Q: What is the target, and where does the binder sit?

A: It is a transglutaminase-like domain-containing protein from Pseudovibrio, possibly just one domain of it. The site combines exposed loops with a helical patch rich in leucine, and has charged residues at its edges. Structures and binding changes here all come from computer prediction, not laboratory measurement.

Q: These are the starting sequences.

Target: MSTSHIHSNQNPSVALNHFGLETDFSFLGAECQPGEILDYLNPAVQNYVKHTLGREDHSDRSVAVTLYYKIRDGIFYEVFGTDISKDGLKASGIINAGRGFCLHKAILYAACCRAASVPCRVVASKVQNHITTPSLEKLVGGKVFLHWYNEVKVDGQWLKTAPVFNSLLCKLYKIEPLEFDGFSDAVHQPHTKGRSMEYLGEPTRFSNPKHSELVCLVQSQHPLMVTGKGSVPKEREFRAA

Binder, a 72-residue minibinder: MSLINVFRYILMFIDEGDTELGEGAAKEAIKFPELTEDSKEKLRQVYAAFKDPGADPYALAEKLLREELAKQ

In silico complex, binder last:
């Protein structure tokens, strides 16, 4: 349902709710606002959320869980050669590409949750024991990874969640998929090699992520990922080296 | 999990030199209940191409991916 009655300019025919259009942002909290990167007013994002949730009533928990699995399993996980330009990191661009790594998936999840009026943040933390390959370790310059995930607000509580590694990829790496039930945090990827993913230091939280901030943080931690060409280098460049 | 994404994983792993993971992606995705029987048949063809020394599983997966993308 619409939460807006006061709008000095345009008066769209829909001002929101239950998977309609949000058009008056003066009443939304910071973690429900659209933005440059979380561009959920774009038709691509609107249609993606509507298709995923339908017009049925969903609790905030049901929204958070349904979108978790849609994005975890529906967006192809890949690091090398992915688009980190401004357009490539927009939620709309991620839907159109159908692929990305943890940064892209965290952006898409936040945009989709916010489109459904569920508050959501993009969060970055340094982690050890990330799922990796020798080529990926060369790209990121070591064993400490900048991992991107979400905090989503359900029933007044912020829950951590990471809709990142799809079930096929997990099966191929012989690890259990990360499950999210909307009641407890879900960020510790199970790991069959005897170690779990370990979060280091304090997270960086983004209520309104901007492209320059995101790329700056990626570059500061993983300078080889940012080449100025708008894409992460292709894997062949590091395998040959 | 969509058929398009399975083909993308197959191609990605072969490109990375991880042919065993590419073969494994075809083998495991055949078991996914959300895929149609037509989709599974295409994956069986790719899996069979991994097992045939004279076949080219990359070329087949690329062709099938292109055909699936054209349906969108």
């Amino acid at each position: 349902m619409s939460t807006s009655h006061i709008h000095s300019n345009q008066n769209p025919s829909v001002a929101l709710n239950h998977f309609g259009l949000e058009t008056d942002f003066s009443f939304l909290g910071a973690e429900c606002q659209p933005g440059e990167i979380l561009d959920y007013l774009n038709p691509a994002v609107q249609n993606y959320v509507k298709h995923t949730l339908g017009r049925e009533d969903h609790s905030d928990r049901s929204v958070a869980v349904t979108l978790y699995y849609k994005i975890r399993d529906g967006i192809f996980y890949e690091v090398f050669g992915t688009d980190i330009s401004k357009d490539g990191l927009k939620a709309s661009g991620i839907i159109n590409a159908g692929r990305g790594f943890c940064l892209h998936k965290a952006i898409l999840y936040a945009a989709c949750c916010r489109a459904a009026s569920v508050p959501c943040r993009v969060v970055a933390s340094k982690v050890q024991n990330h799922i990796t390959t020798p080529s990926l370790e060369k790209l990121v310059g070591g064993k400490v990874f900048l991992h991107w995930y979400n905090e989503v607000k359900v029933d007044g509580q912020w829950l951590k969640t990471a809709p990142v590694f799809n079930s096929l990829l997990c099966k191929l790496y012989k690890i259990e998929p990360l499950e999210f039930d909307g009641f407890s945090d879900a960020v510790h990827q199970p790991h069959t090699k005897g170690r779990s993913m370990e979060y280091l230091g304090e997270p960086t939280r983004f209520s309104n992520p901007k492209h320059s901030e995101l790329v700056c943080l990626v570059q500061s931690q993983h300078p080889l990922m940012v080449t100025g060409k708008g894409s992460v280098p292709k894997e062949r460049e590091f395998r040959a080296a | 999990m969509s058929l398009i994404n399975v083909f993308r994983y197959i191609l990605m792993f072969i490109d990375e030199g991880d042919t065993e993971l590419g073969e494994g992606a075809a083998k495991e995705a055949i078991k996914f209940p959300e895929l149609t029987e037509d989709s599974k048949e295409k994956l069986r063809q790719v899996y069979a191409a991994f097992k045939d020394p004279g076949a080219d599983p990359y070329a087949l997966a690329e062709k099938l991916l292109r055909e699936e993308l054209a349906k969108q």

How do they meet?

A: Mostly through the binder's first helix. Its N5, R8, Y9 and M12 surround target F76, while V6 touches target L168 and F13 touches target L172. The second helix adds L21 and A25 against L172, and E28 against target K171. This design is the first reference, and each trial modifies the best design so far.

Q: For tighter binding, is a variant with the replacements M12→F and F13→M worth synthesizing?

A: No, it is predicted to bind much worse. Binder M12 lies against target F76 and E78, and F13 against L172. Exchanging the flexible chain and the rigid ring keeps both positions hydrophobic, yet no reliable binding pose emerges. Shape may matter as well as greasiness, though neither replacement can be singled out.

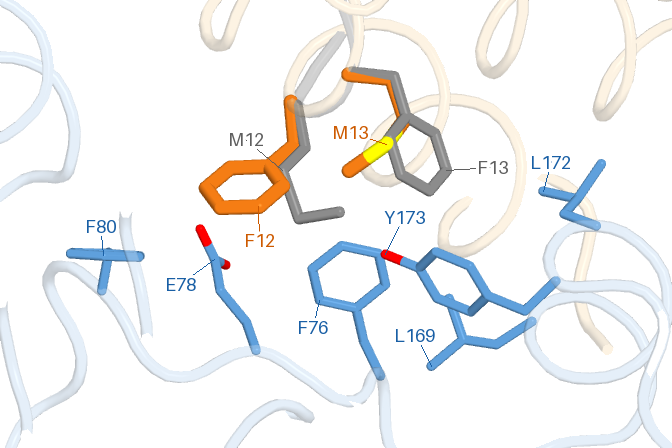
M12→F and F13→M overlaid on the reference pose near target F76, E78 and L172, with old side chains gray, new ones orange and target residues blue. Only one of the repeated predictions is pictured each time, with dashes for its possible hydrogen bonds; the description keeps to bonds found in a majority of the models.

Q: Is Y9→H deleterious to binding?

A: Yes, severely, according to the prediction. Binder Y9, in the first helix, packs against target F76 and N166, and hydrogen-bonds to N166 and the Y77 backbone. With histidine, the binder's placement becomes uncertain. The shorter, more polar ring probably cannot reproduce tyrosine's reach or its packing.

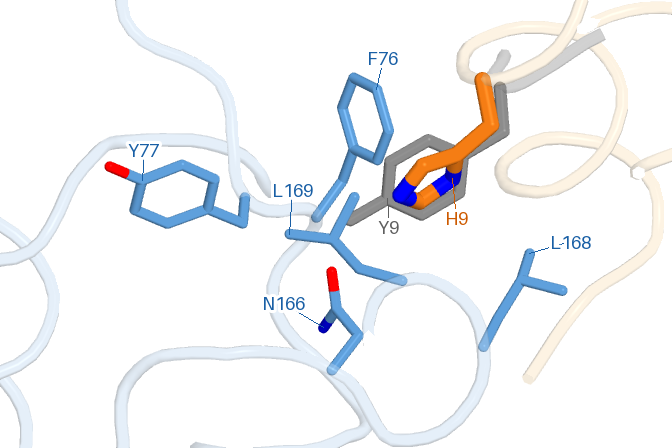
Y9→H beside target F76, Y77 and N166.

Q: Can Y9→K with E28→N out-bind the reference?

A: No, it falls far short in the model, with no dependable pose. Lysine puts a charge where Y9 meets target F76, and asparagine removes the acid next to target K171. Either could be costly, and this trial cannot separate them.

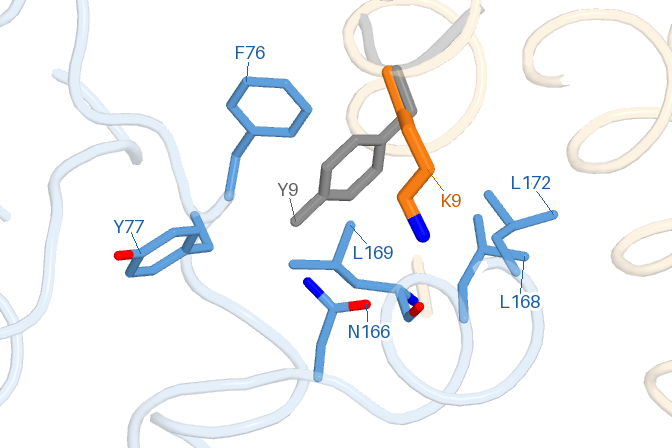
Y9→K overlaid on the reference pose near target F76, N166 and L168.

Q: Do F13→H and F32→L make a stronger binder?

A: No, a much weaker one is predicted, and its position is unresolved. In the reference, F13 covers target L172, and F32, in a binder loop, covers target L168. One replacement adds polarity and the other shrinks a side chain, so poorer coverage of the leucines is a plausible shared cause.

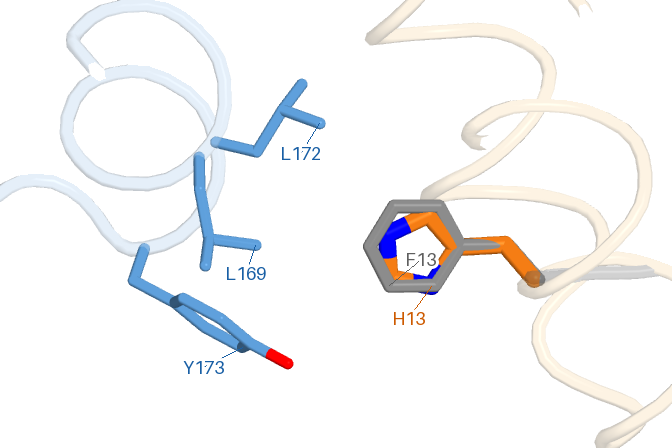
F13→H overlaid on the reference pose near target L169, L172 and Y173.

Q: After M12→W, does the binder attach better?

A: No, it is expected to attach far less well. Methionine fits against target F76 and E78, whereas tryptophan yields no trustworthy complex. That spot may be unable to accommodate a large, rigid ring, which would also fit the earlier result involving phenylalanine there.

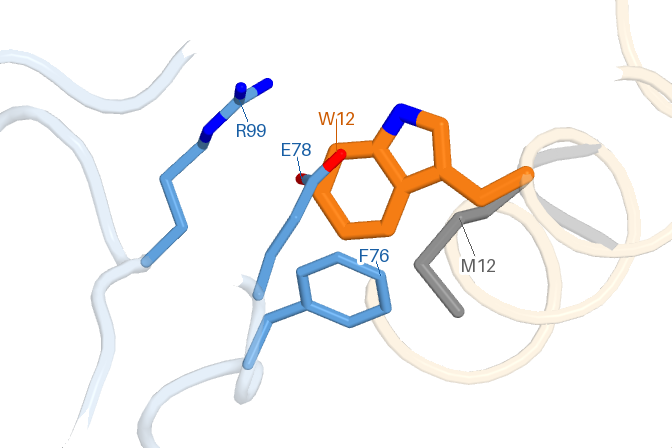
M12→W overlaid on the reference pose near target F76, E78 and R99.

Q: Is the binder worse after V6→M and E16→V?

A: Yes, predicted binding is worse. Both are in the first helix, V6 against target L168 and E16 against target E235. Removing an acid beside another acid looks helpful, but valine is less suited to a helix, and methionine needs more room at position 6. Without a credible pose, the cause stays open.

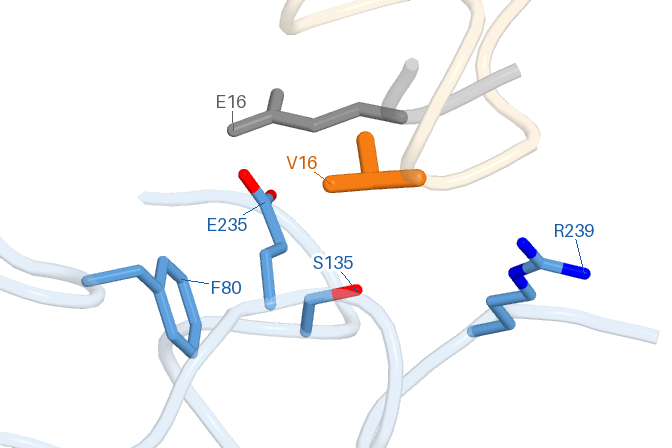
E16→V near target E235 and R239.

Q: Would M1→E with A25→M be worth making?

A: No, it probably binds worse, and the model cannot place it firmly. Binder M1, at the chain's tip, touches target N166, and A25 faces L172. A new charge at the tip or added bulk on the second helix could be responsible.

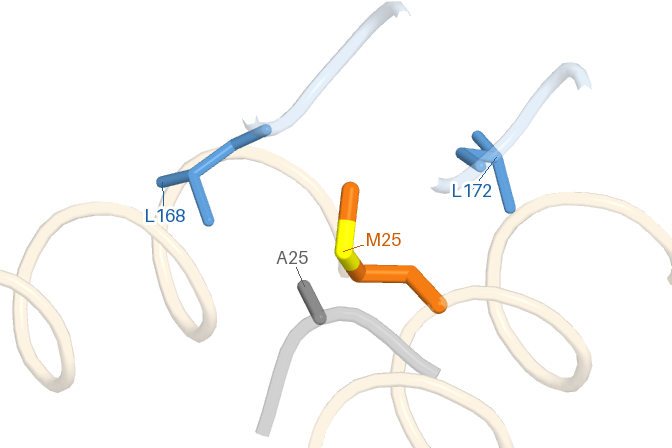
A25→M beside target L168 and L172.

Q: Does Y9→M harm binding?

A: No, it is predicted to be advantageous, and this variant becomes the reference. Tyrosine's hydrogen bonds to target Y77 and N166 disappear, but methionine keeps F76 and also packs against L168, L169 and L172. Elsewhere, binder R8 gains hydrogen bonds to the backbone of target A97 and G98, E28 forms a salt bridge with K171, and V6 loses L168.

The likely lesson is that a flexible, nonpolar chain settles into this hydrophobic patch better than tyrosine, or the histidine and lysine tried earlier. Hydrogen bonds can be worth giving up for a better fit.

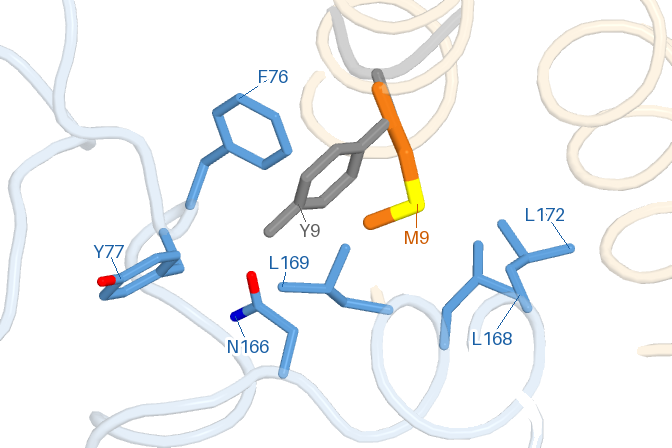
Y9→M among target F76, N166, L168, L169 and L172.

Q: Can G24→K beat that reference?

A: Yes, the prediction says it can, so it is carried forward. Binder G24, in the second helix, only grazes target L172. Lysine packs against it, presumably with its hydrocarbon stem, and may also steady the helix relative to glycine. The gain comes despite a like charge nearby, target K174. Binder M12 also picks up contact with E78, while E28 loses its packing against K171.

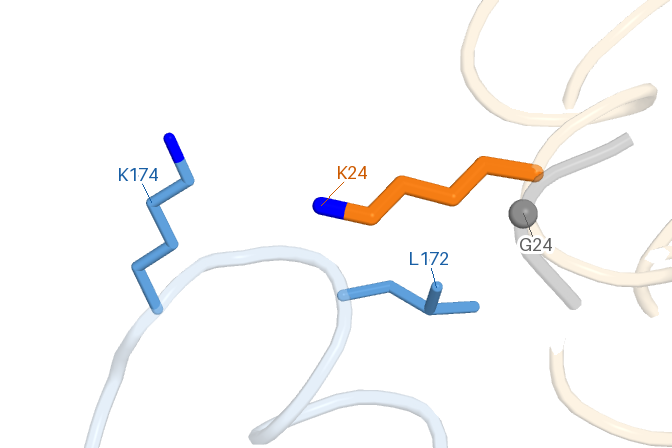
G24→K beside target L172 and K174.

Q: Is the variant with M9→P and I14→F a stronger binder?

A: No, it is computed to be far weaker, with no settled pose. Proline removes methionine's reach to target F76 and the leucines, and tends to disrupt helices. Binder I14 hardly contacts target R239. Proline is the natural suspect, but phenylalanine's contribution is unknown.

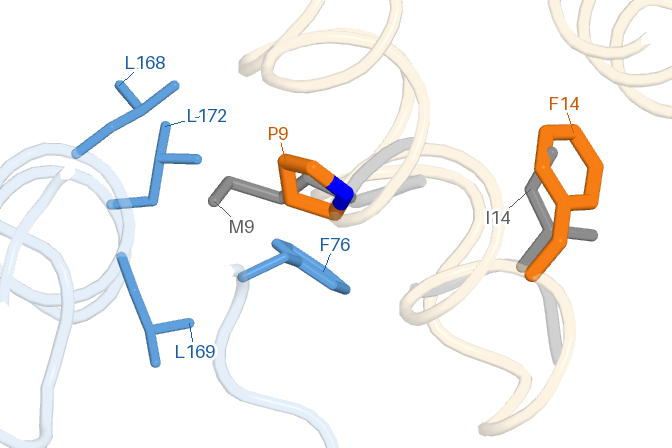
M9→P overlaid on the reference pose near target F76, L168, L169 and L172.

Q: Does the binder attach better after M9→Y and D15→K?

A: No, modelled attachment is much poorer, and the pose is unreliable. Tyrosine displaces methionine from the hydrophobic patch. Binder D15 forms a salt bridge with target R236 and a backbone hydrogen bond to R239, so lysine brings a positive charge toward arginines. That looks unfavorable, but the pair does not establish it.

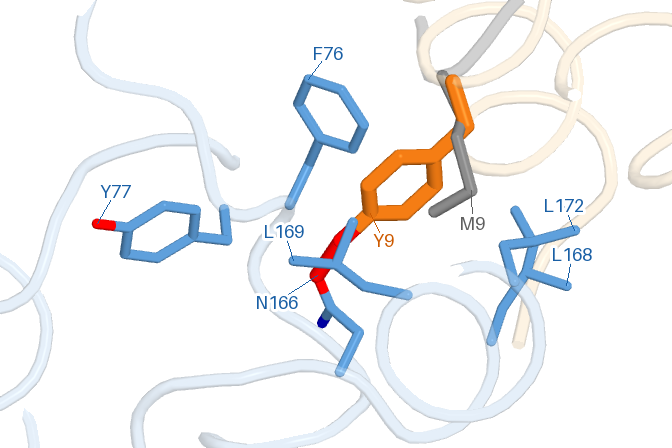
M9→Y near target F76, Y77, N166 and L168.

Q: Is M9→Y by itself worse than the reference?

A: Yes, far worse in the prediction. Tyrosine recovers its hydrogen bonds to target Y77 and N166, and packs against F76, N166, L168 and L169, but loses L172. Binder V6, A25 and E28 regain contacts, while R8 loses target R99 and binder Y58 loses R236. This suggests tyrosine seats the whole binder less favorably. It also means the previous loss need not come from D15→K.

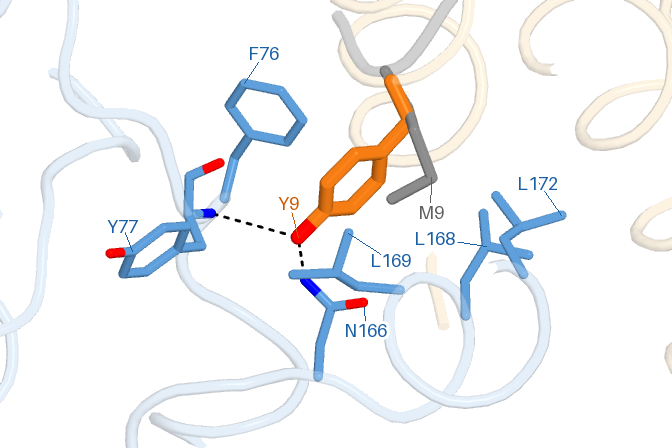
M9→Y among target F76, Y77, N166, L169 and L172.

Q: Is M9→E worth synthesizing for tighter binding?

A: No, it is expected to bind much worse. Glutamate touches the same target residues as methionine: F76, L168, L169 and L172. Binder A25 and E28 gain packing, and F32 loses L168. The probable cost is burying a charge among nonpolar side chains, away from water. Touching the same neighbors does not mean suiting them.

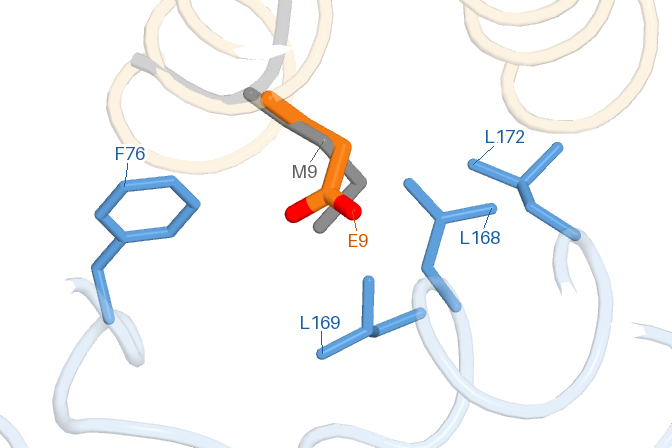
M9→E among target F76, L168, L169 and L172.

Q: Are Y47→K and L60→Y deleterious?

A: No, together they improve predicted binding, and both enter the reference. Position 47 is in the binder's third helix and position 60 in its fourth. Neither touches the target consistently, before or after, so contacts do not explain the gain. An effect on the binder's own fold is possible, and neither replacement can take the credit alone.

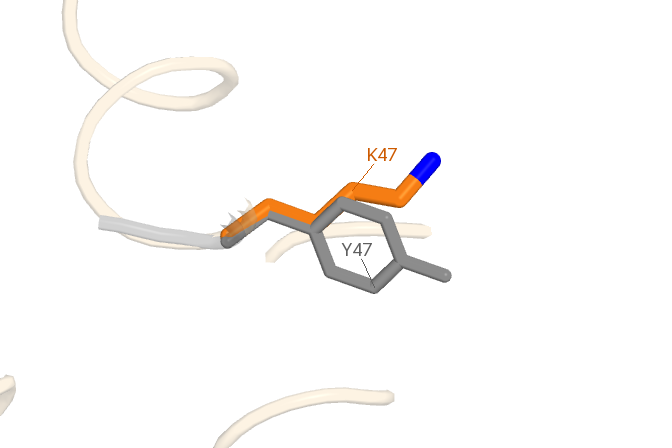
Y47→K, with no target residue close enough to be drawn.

Q: Can R8→L out-bind the reference?

A: No, it falls well short, and no convincing complex is predicted. Binder R8 packs against target F76 and hydrogen-bonds to the backbone of A97 and G98. Leucine removes a like charge near target R99, but its side chain cannot make hydrogen bonds. Those bonds apparently outweigh any repulsion.

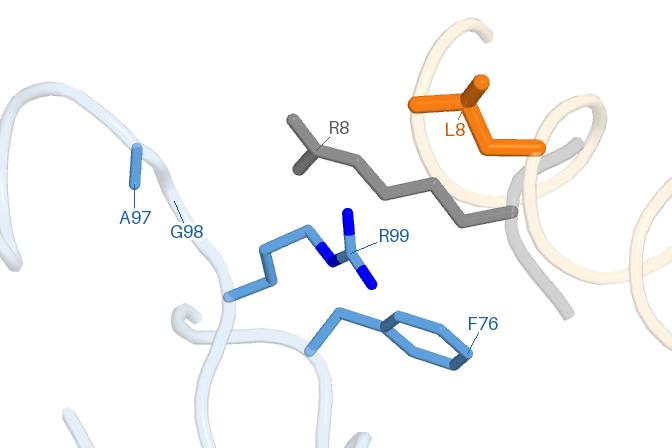
R8→L near target F76, A97, G98 and R99.

Q: Does A25→Y give a stronger binder?

A: No, the prediction is a much weaker one that lacks a clear pose. Alanine only brushes target L172, which might suggest room to fill. More likely, the second helix sits too close for a bulky ring, a reading consistent with the earlier variant carrying methionine here.

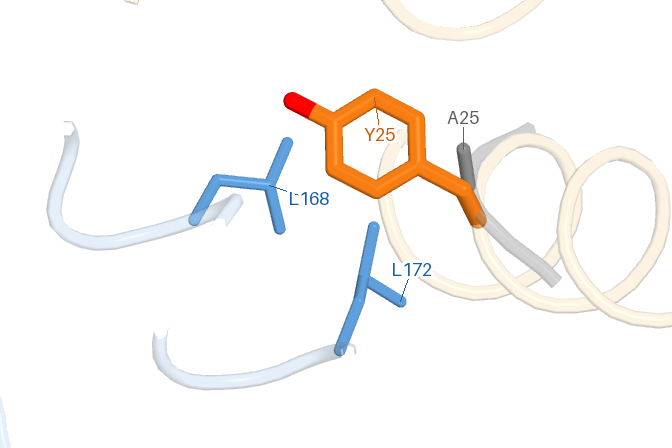
A25→Y overlaid on the reference pose near target L168 and L172.

Q: With F13→I and D15→Q, does the binder attach better?

A: No, it is modelled as attaching far less well, and its placement is doubtful. In the reference, F13 spans target L169, L172 and Y173, and D15 pairs with R236. Isoleucine offers less surface, and neutral glutamine cannot form the salt bridge. Either loss might account for the result.

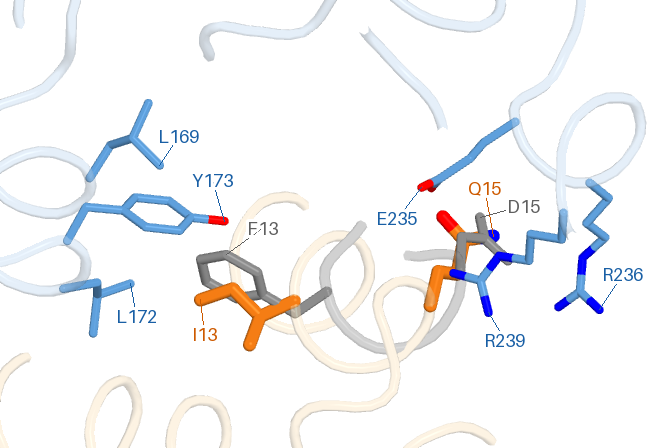
F13→I and D15→Q overlaid on the reference pose near target L172, Y173, R236 and R239.

Q: Which design is best overall?

A: The one carrying Y9→M, G24→K, Y47→K and L60→Y. It is predicted to bind far better than the start, with a confidently modelled interface.

Its sequence: MSLINVFRMILMFIDEGDTELGEKAAKEAIKFPELTEDSKEKLRQVKAAFKDPGADPYAYAEKLLREELAKQ

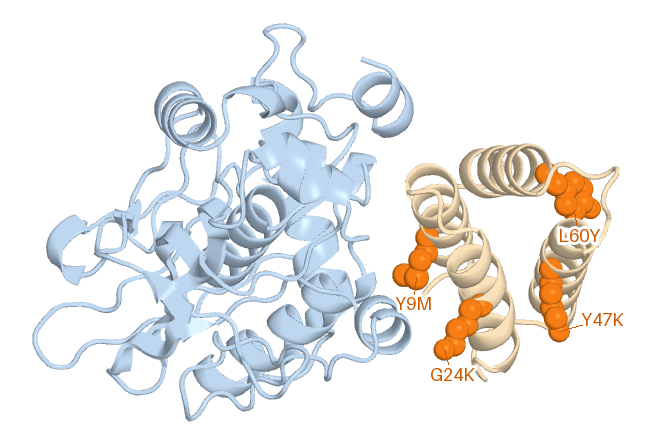
The final complex, with the target pale blue, the binder pale orange and side chains that differ from the start as orange spheres.

Q: What does this target want from a binder?

A: The predictions favor a hydrophobic center covering target F76, L168, L169, L172 and Y173. The clearest preference is flexible, uncharged methionine at binder position 9. Around it sit M12 against F76, and F13 and L21 against L172 and Y173, with K24 adding contact to L172 and A25 staying small.

At the rim, they favor R8 bonding to the target backbone at A97 and G98. The best model also has binder N5 bonding to the G74 backbone, and D15 and E28 pairing with target R236 and K171, although these positions are never changed alone. K47 and Y60 are favored as a pair, away from the interface.

The predictions argue against charge or polar rings at position 9, bulky rings at 12 and 25, and a nonpolar substitute at 8. Every variant replacing F13 also scores poorly, always alongside another replacement, so keeping that ring is the cautious choice.